# Designing a minibinder against an antibiotic biosynthesis monooxygenase

The target is an antibiotic biosynthesis monooxygenase from a Deltaproteobacteria bacterium.

Target sequence: MANEKAVLFIGANRPIVGREAEAMALWSETGAWLESQQKAGWFARWDGFWLTPHGGDMNSAFTCYGDRAKLDEWRRTDAFEAWVFRASTCLSDLGVIPGVSYAAASETMARRASAVGANR

Starting binder sequence: SRVSRETVRRFLEDNPDIADFLREHFGIDFDRAIDSVESLVNKVKEGKMKEKSLKYMPGSERLQRLYDS

Modelled complex:
């Protein structure tokens, strides 16, 4: 079963004013690109979101689930760095943020609680 | 073989949900939406972008009909 414990969160706000056509092209190409990266084995699963307008600093996001070491290696590939550079020229508030899945975080907290109890 | 601006305008007039999405998530008005969709579809028709890229956009099946026209 594929490891899905680590997350890479890639989020952004609306396009930079004047760069909307470039942002549209980027988003159109990103889904197929993520599919190719998943098939290459960088992560096990991904999902994407268009976020309901809320007045905040986030409009869209992707989540990639996999092994922490593989996701960290992926971030350093030329393909990933090229995508981030292109995104930074046309999307505002771009963030590439490593994390852990909800389920993996819950397991860690359960192990920590057991270790504390055992040491009492 | 390029899709004309007028064809894109008619498409967005017939599909206001797509125009609304572009306004909400890309911050562009109707005229700028015409420009962006025209650019996108013609990139696919000219081989500068893969046809399957359109499937990740809202209204992708309708956009493919525009590309195929």
């Amino acid at each position: 079963m594929a490891n899905e414990k680590a997350v890479l969160f890639i989020g952004a706000n609306r396009p930079i004013v004047g760069r909307e056509a470039e942002a549209m092209a980027l988003w159109s190409e990103t889904g197929a690109w993520l599919e190719s990266q998943q098939k290459a084995g960088w992560f096990a699963r991904w999902d994407g979101f268009w976020l309901t307008p809320h007045g905040g600093d986030m409009n869209s996001a992707f989540t990639c689930y996999g092994d922490r070491a593989k996701l960290d290696e992926w971030r350093r590939t030329d393909a990933f760095e090229a995508w981030v550079f292109r995104a930074s020229t046309c999307l505002s508030d771009l963030g590439v943020i490593p994390g852990v899945s909800y389920a993996a975080a819950s397991e860690t907290m359960a192990r920590r609680a057991s270790a504390v109890g055992a040491n009492r | 073989s390029r899709v004309s601006r007028e064809t894109v305008r008619r498409f967005l007039e017939d599909n206001p949900d797509i125009a609304d999405f572009l306004r909400e998530h890309f911050g562009i008005d109707f005229d700028r939406a015409i420009d962006s969709v025209e650019s996108l579809v013609n990139k696919v028709k000219e081989g500068k972008m893969k046809e399957k890229s359109l499937k990740y956009m809202p209204g992708s099946e309708r956009l493919q009909r525009l590309y195929d026209s």

Every structure and every effect described here is a structural model's computed prediction, plausible but not tested in a laboratory.

## Helix 2 and helix 3 of the binder

In the opening round, the starting design is the running best. What happens when the binder's Glu24, on helix 2, changes to Leu?

Prediction: neutral. Computed binding hardly moves, so Glu24 stays. The model has no dependable placement for the binder with either residue, so there are no contacts from which to explain the result. The swap trades a negative charge for a greasy side chain, but what that means at the interface can't be read here.

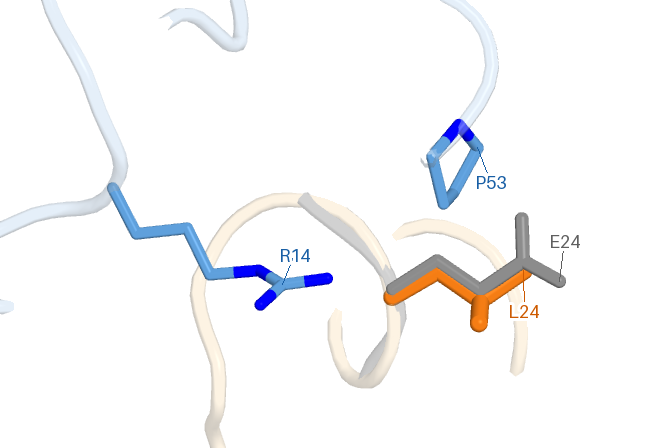
Close-up of Glu24 to Leu with the target's Arg14 and Pro53; the old side chain is gray, the new one orange and the target's residues blue. These views use one predicted model apiece and draw its polar contacts as dashes; the text goes by what most predictions agree on, which may be fewer bonds.

The next round makes two changes on helix 3, Arg32 to Lys and Ser36 to Val. Does the pair help?

Prediction: yes, computed binding goes up, and both changes are carried forward. The binder now has a readable pose, in which Val36 rests against the target's Glu20, Ala21 and Met24. Lys32 keeps the positive charge of Arg and has no lasting contact with the target. A greasy Val probably suits Ala21 and Met24 better than a polar Ser, though the two changes were not tested apart.

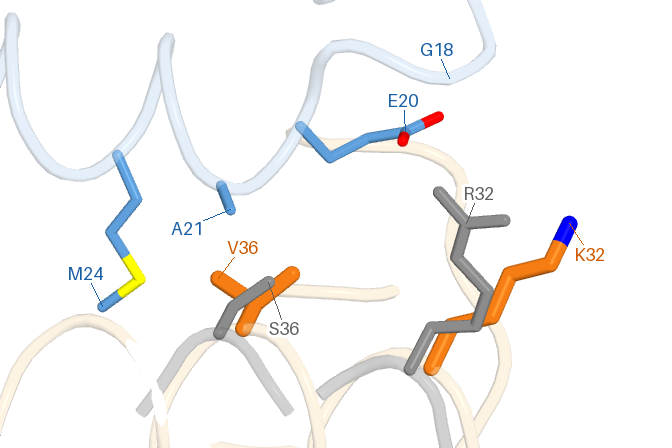
Close-up of Ser36 to Val and Arg32 to Lys with the target's Gly18, Glu20, Ala21 and Met24.

Would larger side chains serve better? This round pairs Val36 to Leu with Ser53 to Gln on helix 4.

Prediction: the pair is deleterious, and the running best keeps Val36 and Ser53. In that design Val36 sits against the target's Glu20, Ala21 and Met24, while Ser53 touches Glu29. With both changes the model no longer settles on a pose. The extra bulk may fit poorly at one site or both, but the round can't say which.

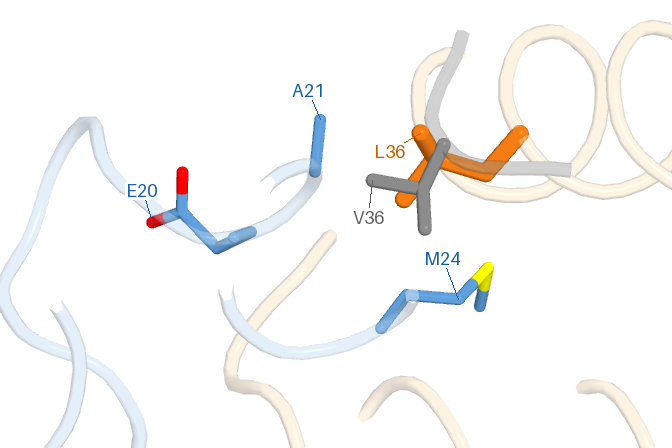
Close-up of Val36 to Leu with the target's Glu20, Ala21 and Met24.

## Helix 2, helix 4 and the loops

What if Phe21 on helix 2 becomes Ile while Met49, in a loop, becomes Tyr?

Prediction: a large loss, so neither change is kept. In the running best, Phe21 lies against the target's Trp50, and Met49 covers Ala25, Ser28 and Glu29. The altered binder has no reliable placement. Ile is greasy but has no aromatic ring to set against Trp50, which may be part of the problem; the share owed to Met49 is unknown from this round.

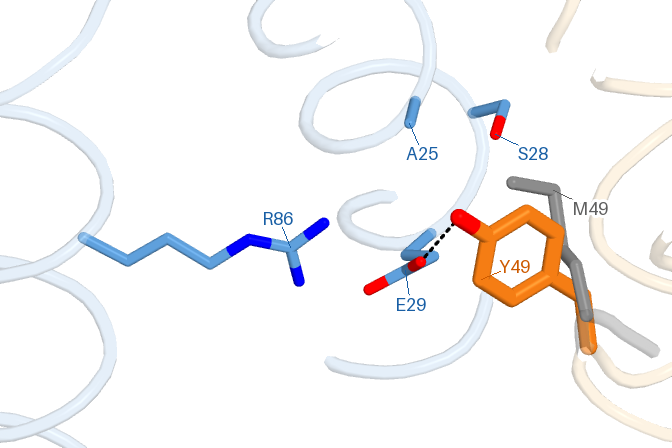
Close-up of Met49 to Tyr with the target's Ala25, Ser28, Glu29 and Arg86.

How does the design take Gly27 to Ser, in a loop, together with Tyr56 to Asn on helix 4?

Prediction: it is much less likely to bind, by the model, and the running best stands. Gly27 only grazes the target's Arg14. Tyr56 does more, packing against Gly31, Glu35 and Trp46 and hydrogen bonding to Glu35. The pose is lost when both change. Asn is polar but small and has no ring, so it probably can't replace Tyr's broad contact, although Ser27 may also contribute.

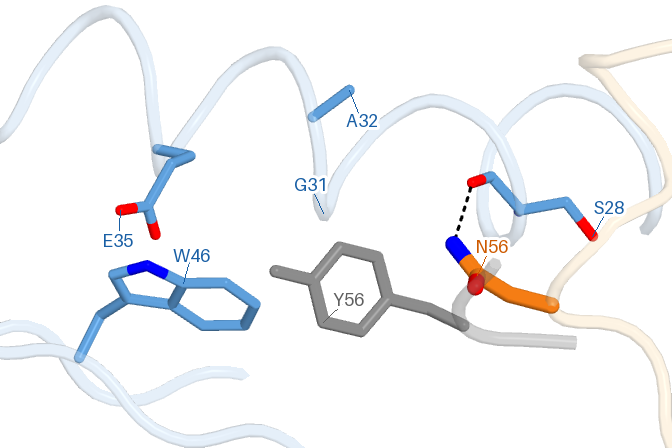
Close-up of Tyr56 to Asn with the target's Ser28, Gly31, Ala32, Glu35 and Trp46.

Arg23 on helix 2 changes to Ile, and Ile28 in the following loop changes to Val. What does the model make of this round?

Prediction: about even, so the running best is left as it was. Arg23 had only a glancing contact with the target's Arg14, and Ile23 has none that lasts. Val28 still rests on Glu20, just as Ile28 did. Elsewhere, His25 trades a hydrogen bond to Asn59 for one to the backbone of Leu51. Losing a weak contact between two positive charges likely costs little.

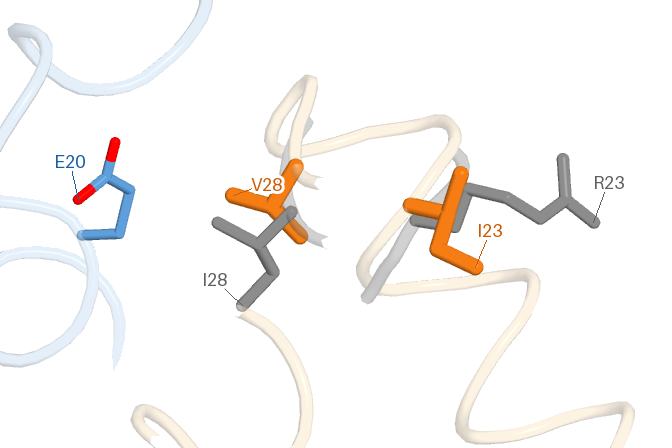
Close-up of Ile28 to Val and Arg23 to Ile with the target's Glu20.

## Helix 3, the Met49 loop and the Trp50 contact

Can helix 3 take a polar side chain at one site and an aromatic one at another, with Val36 to Asn and Leu40 to Phe?

Prediction: predicted affinity decreases, and both changes are dropped. Asn36 gains a hydrogen bond to the backbone of the target's Ala21 and still touches Ala21 and Met24, but it loses Glu20. Phe40 holds on to Met24 and adds Ser28. Tyr56 meanwhile loses its contact with Trp46. Polar Asn may be a poorer match than Val for this greasy patch, though Phe40 shares the result.

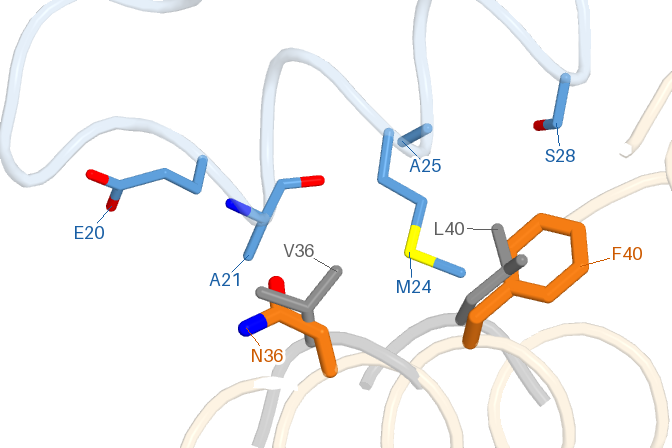
Close-up of Val36 to Asn and Leu40 to Phe with the target's Glu20, Ala21, Met24, Ala25 and Ser28.

What does Met49 to Tyr do when it is the only change?

Prediction: computed binding goes down, so Met49 remains. Met49 had covered the target's Ala25, Ser28 and Glu29, whereas Tyr49 reaches only Ala25. Leu40 picks up a contact with Ala25, which does not make up for the loss in the model. The larger, stiffer Tyr probably fits this spot less well than the flexible Met.

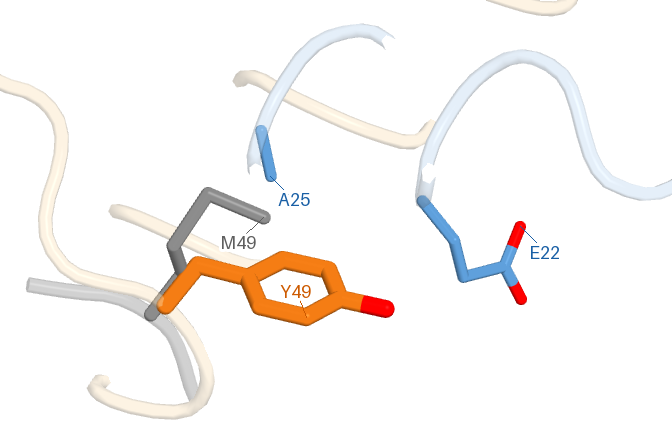
Close-up of Met49 to Tyr, the old binder laid onto the new pose, with the target's Glu22 and Ala25.

Phe21 now changes to Val, alongside Leu54 to His on helix 4. Is the smaller greasy residue enough?

Prediction: no, the pair brings a large predicted loss and is not adopted. Phe21 had been packed on the target's Trp50, while Leu54 made only marginal contact with Ser28. No trustworthy pose remains after the changes. The missing aromatic ring at position 21 is a likely contributor, but His54 can't be cleared.

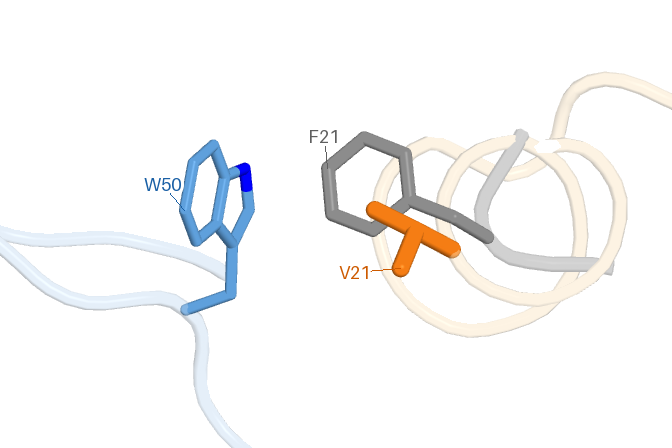
Close-up of Phe21 to Val with the target's Trp50.

## The far side of helices 1 and 3, and the central contacts

This round makes two conservative changes, Asp14 to Glu on helix 1 and Val41 to Ile on helix 3. Do they matter?

Prediction: they are beneficial together, and the running best now carries both. Neither position has a lasting contact with the target, before or after. Around them, Ser53 gains contact with Ser28 and Tyr56 with Ala32, while Lys55 gives up a salt bridge with Glu35. These mixed shifts don't explain the gain.

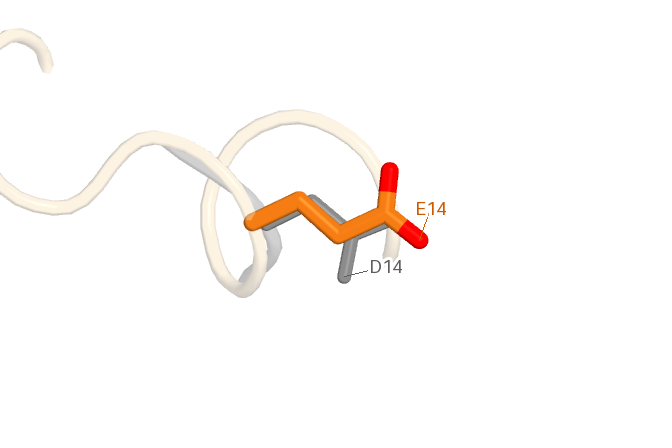
Close-up of Asp14 to Glu, with no target residue close enough to be drawn.

What follows from shortening Glu24 to Asp and replacing Tyr56 with Leu?

Prediction: the design is less likely to bind, by the model, and the running best is unchanged. Asp24 keeps what Glu24 had, a backbone hydrogen bond to the target's Arg14 and packing on Pro53. Leu56 keeps Gly31 and gains Trp27, Thr30 and Trp46, plus a backbone hydrogen bond to Trp50, but loses Ala32 and the hydrogen bond to Glu35. A Leu side chain can't form that bond, which may matter more than the added greasy contact.

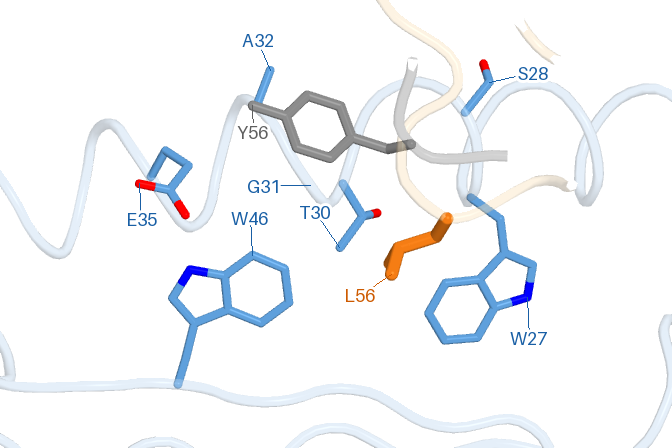
Close-up of Tyr56 to Leu with the target's Trp27, Ser28, Thr30, Gly31, Ala32, Glu35 and Trp46.

Leu40, on helix 3, changes to Glu with nothing else altered. How does a charge fare there?

Prediction: deleterious, so Leu40 is retained. Glu40 still touches the target's Met24 and adds Ala25, but Leu22 loses Met24, Lys43 loses Ala25 and Ser53 loses Ser28. In this pose Glu40 finds no hydrogen-bonding partner on the target, so its charge probably gains little from these greasy neighbors.

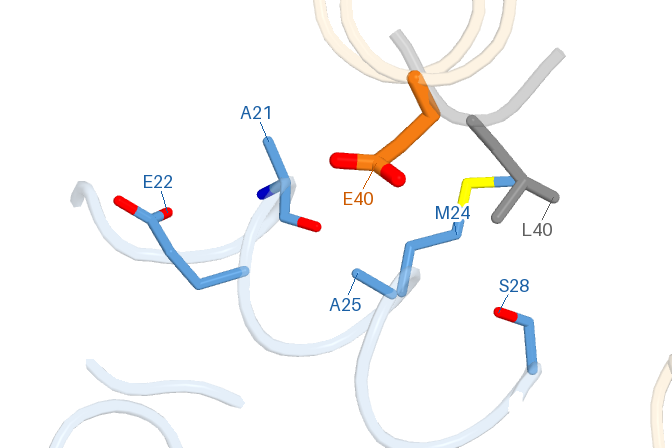
Close-up of Leu40 to Glu with the target's Ala21, Glu22, Met24, Ala25 and Ser28.

What if Phe21 becomes Lys and Tyr56 becomes Phe in the same round?

Prediction: a predicted loss, and both original residues stay. Lys21 merely skims the target's Trp50, where Phe21 had packed. Phe56 keeps Gly31 and Ala32 and adds Glu35 and Trp46, yet has no hydroxyl to hydrogen bond with Glu35. His25 also loses its contacts with Pro53 and its side-chain hydrogen bond to Asn59. Less aromatic contact at 21 and less polarity at 56 may both hurt; their shares are unknown.

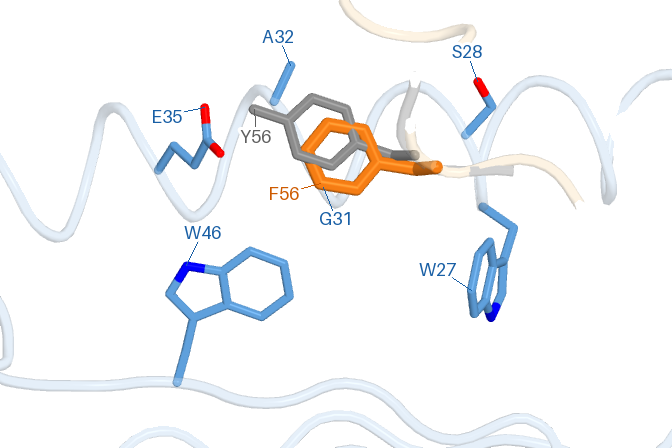
Close-up of Tyr56 to Phe with the target's Trp27, Ser28, Gly31, Ala32, Glu35 and Trp46.

Next come His25 to Thr on helix 2 and Met57 to Tyr in a loop. Can the interface absorb them?

Prediction: not in the model, where computed binding falls sharply and the running best holds. His25 packs on the target's Trp50, Pro53 and Asn59, and hydrogen bonds to Asn59 through both backbone and side chain. Met57 touches Met24, Trp27 and Ser28. The changed binder has no dependable pose. The smaller Thr probably can't cover as much as His, but Tyr57 came along with it.

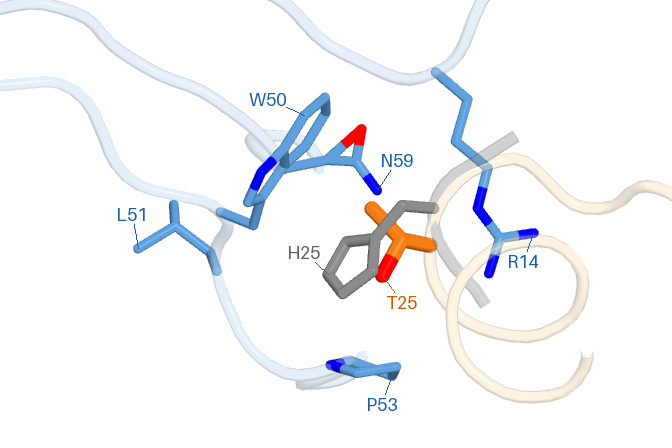
Close-up of His25 to Thr with the target's Arg14, Trp50, Leu51, Pro53 and Asn59.

## Helix 4, helix 5 and the center of the interface

What happens when Lys52, on helix 4, changes to Glu by itself?

Prediction: predicted affinity increases, and Glu52 joins the running best. The charge flips from positive to negative, yet both residues pack on the target's Ala32 and no other contact shifts. The contacts therefore give no reason for the gain.

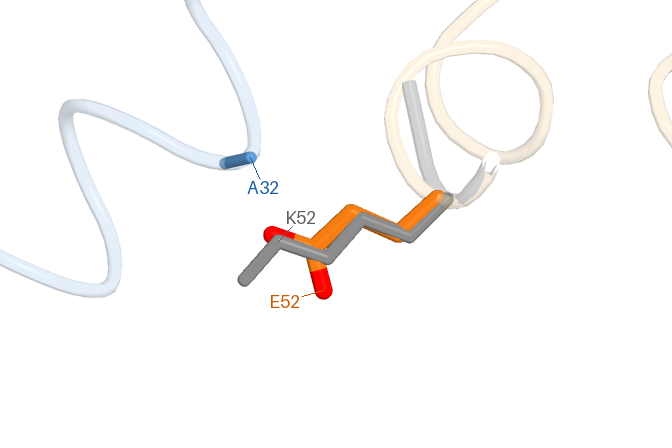
Close-up of Lys52 to Glu with the target's Ala32.

Leu40 to Glu returns in this round, now with Ile28 to Val and on a binder that carries Glu52. Does the setting make a difference?

Prediction: computed binding goes up this time, and both changes are kept. Val28 still rests on the target's Glu20. Glu40 stays on Met24 and now hydrogen bonds to Ser28 and to the backbone of Ala25. Those polar partners, absent when Glu40 was tried alone, may be what makes the charge worthwhile. Whether Val28, Glu52 or both allow this is not settled.

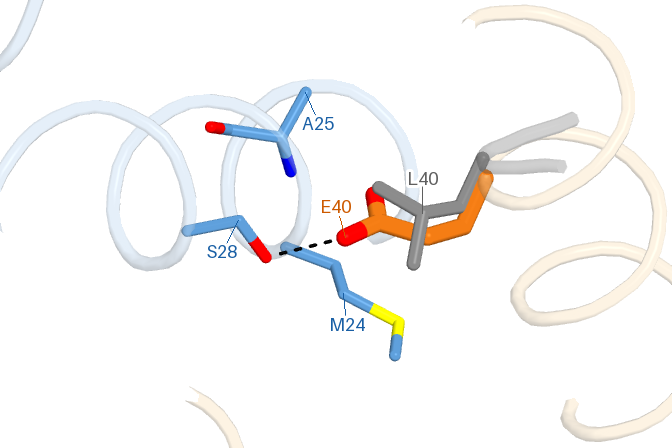
Close-up of Leu40 to Glu with the target's Met24, Ala25 and Ser28.

Two helix 5 residues change together, Ser60 to Gly and Arg62 to Gln. Can sites away from the target have an effect?

Prediction: beneficial as a pair, so the running best takes both. Neither site has a steady contact with the target in either version. Phe26 gains contact with Glu20, while Met57 loses Met24. That exchange is too small to account for the improvement.

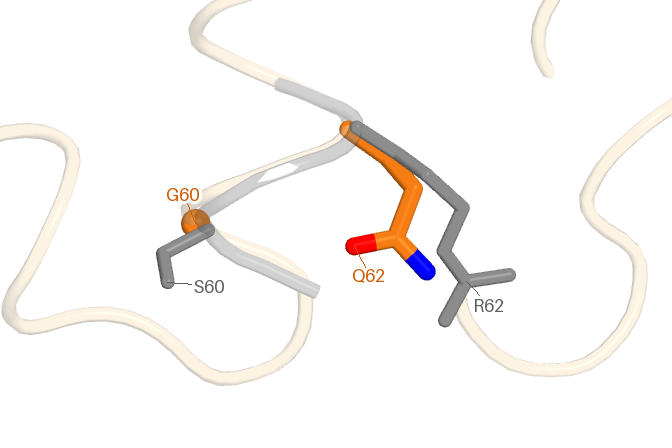
Close-up of Ser60 to Gly and Arg62 to Gln, with no target residue close enough to be drawn.

How much bulk will position 36 accept, if Val36 becomes Trp?

Prediction: far less than this, as the change brings a large predicted loss and Val36 stays. Trp36 keeps the target's Met24, adds Ser28 and hydrogen bonds to the backbone of Met24, but gives up Glu20 and Ala21. Glu24 also loses its backbone hydrogen bond to Arg14. Trp is probably too large for the place that Val fills.

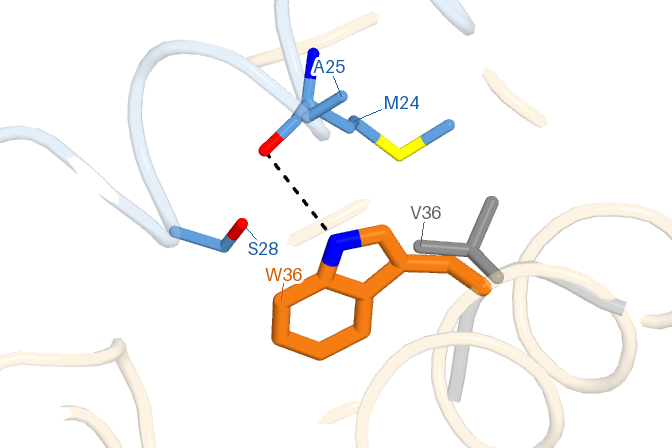
Close-up of Val36 to Trp, the old binder laid onto the new pose, with the target's Met24, Ala25 and Ser28.

What do Phe26 to Leu on helix 2 and Met57 to Gln in the loop do together?

Prediction: strongly deleterious, and neither is kept. Phe26 had touched the target's Pro15, Glu20, Ala23, Met24 and Trp50; Leu26 keeps Pro15 and Met24 and gains Trp27, but loses the rest. Gln57 gains Met24 and a hydrogen bond to Ser28 while losing Trp27 and Trp50. Reduced contact with Trp50 at both sites is a plausible cause, with no way to divide the blame.

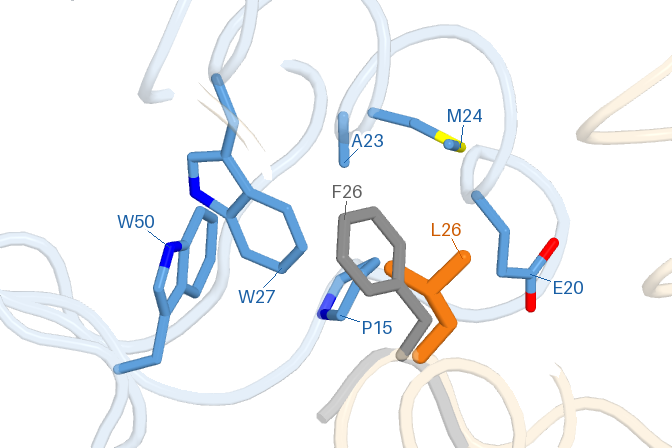
Close-up of Phe26 to Leu with the target's Pro15, Glu20, Ala23, Met24, Trp27 and Trp50.

The overall best is the running best left after these rounds, with Glu14, Val28, Lys32, Val36, Glu40, Ile41, Glu52, Gly60 and Gln62 in place. It is predicted to bind far better than the starting design, and its modelled interface is confident.

Final binder sequence: SRVSRETVRRFLEENPDIADFLREHFGVDFDKAIDVVESEINKVKEGKMKEESLKYMPGGEQLQRLYDS

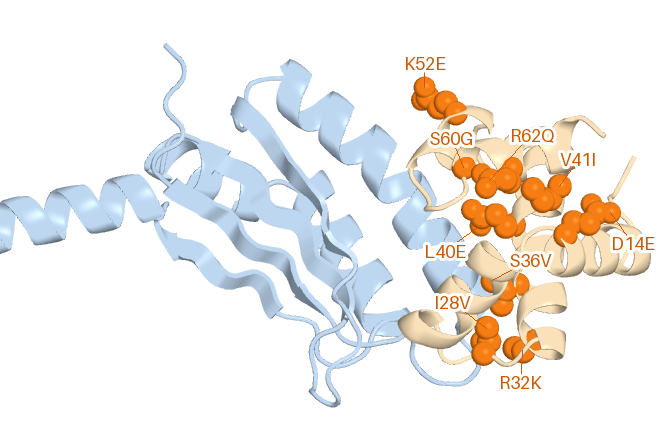
The whole final complex, target pale blue and binder pale orange, with the side chains that differ from the start as orange spheres.

## What this target wants from a binder

The predictions favor aromatic side chains near the target's Trp50. Phe21 and Phe26 both pack there, and every replacement tried at either site scores lower, though always alongside another change. His25 adds packing on Trp50 and hydrogen bonds to Asn59, and is best left alone on present evidence.

Against Glu20, Ala21 and Met24, position 36 favors a compact, greasy Val. Leu, Asn and Trp all do worse, and Trp does so as a lone change. Position 49 favors a flexible Met over Tyr beside Ala25, Ser28 and Glu29.

Position 56 favors Tyr, which offers both a ring and a hydroxyl near Gly31, Ala32, Glu35 and Trp46. Asn, Leu and Phe each lack at least one of these, and each comes with a predicted loss, again in paired changes. Met57 also seems worth keeping greasy, with the same caution.

Position 40 depends on its setting: Glu is predicted to help only where it finds hydrogen-bonding partners at Ala25 and Ser28. What to avoid, then, is excess bulk at 36 and 49, lost aromatic rings at 21, 26 and 56, and a charge with no partner. Changes away from the target can also raise computed binding, for reasons its contacts don't reveal.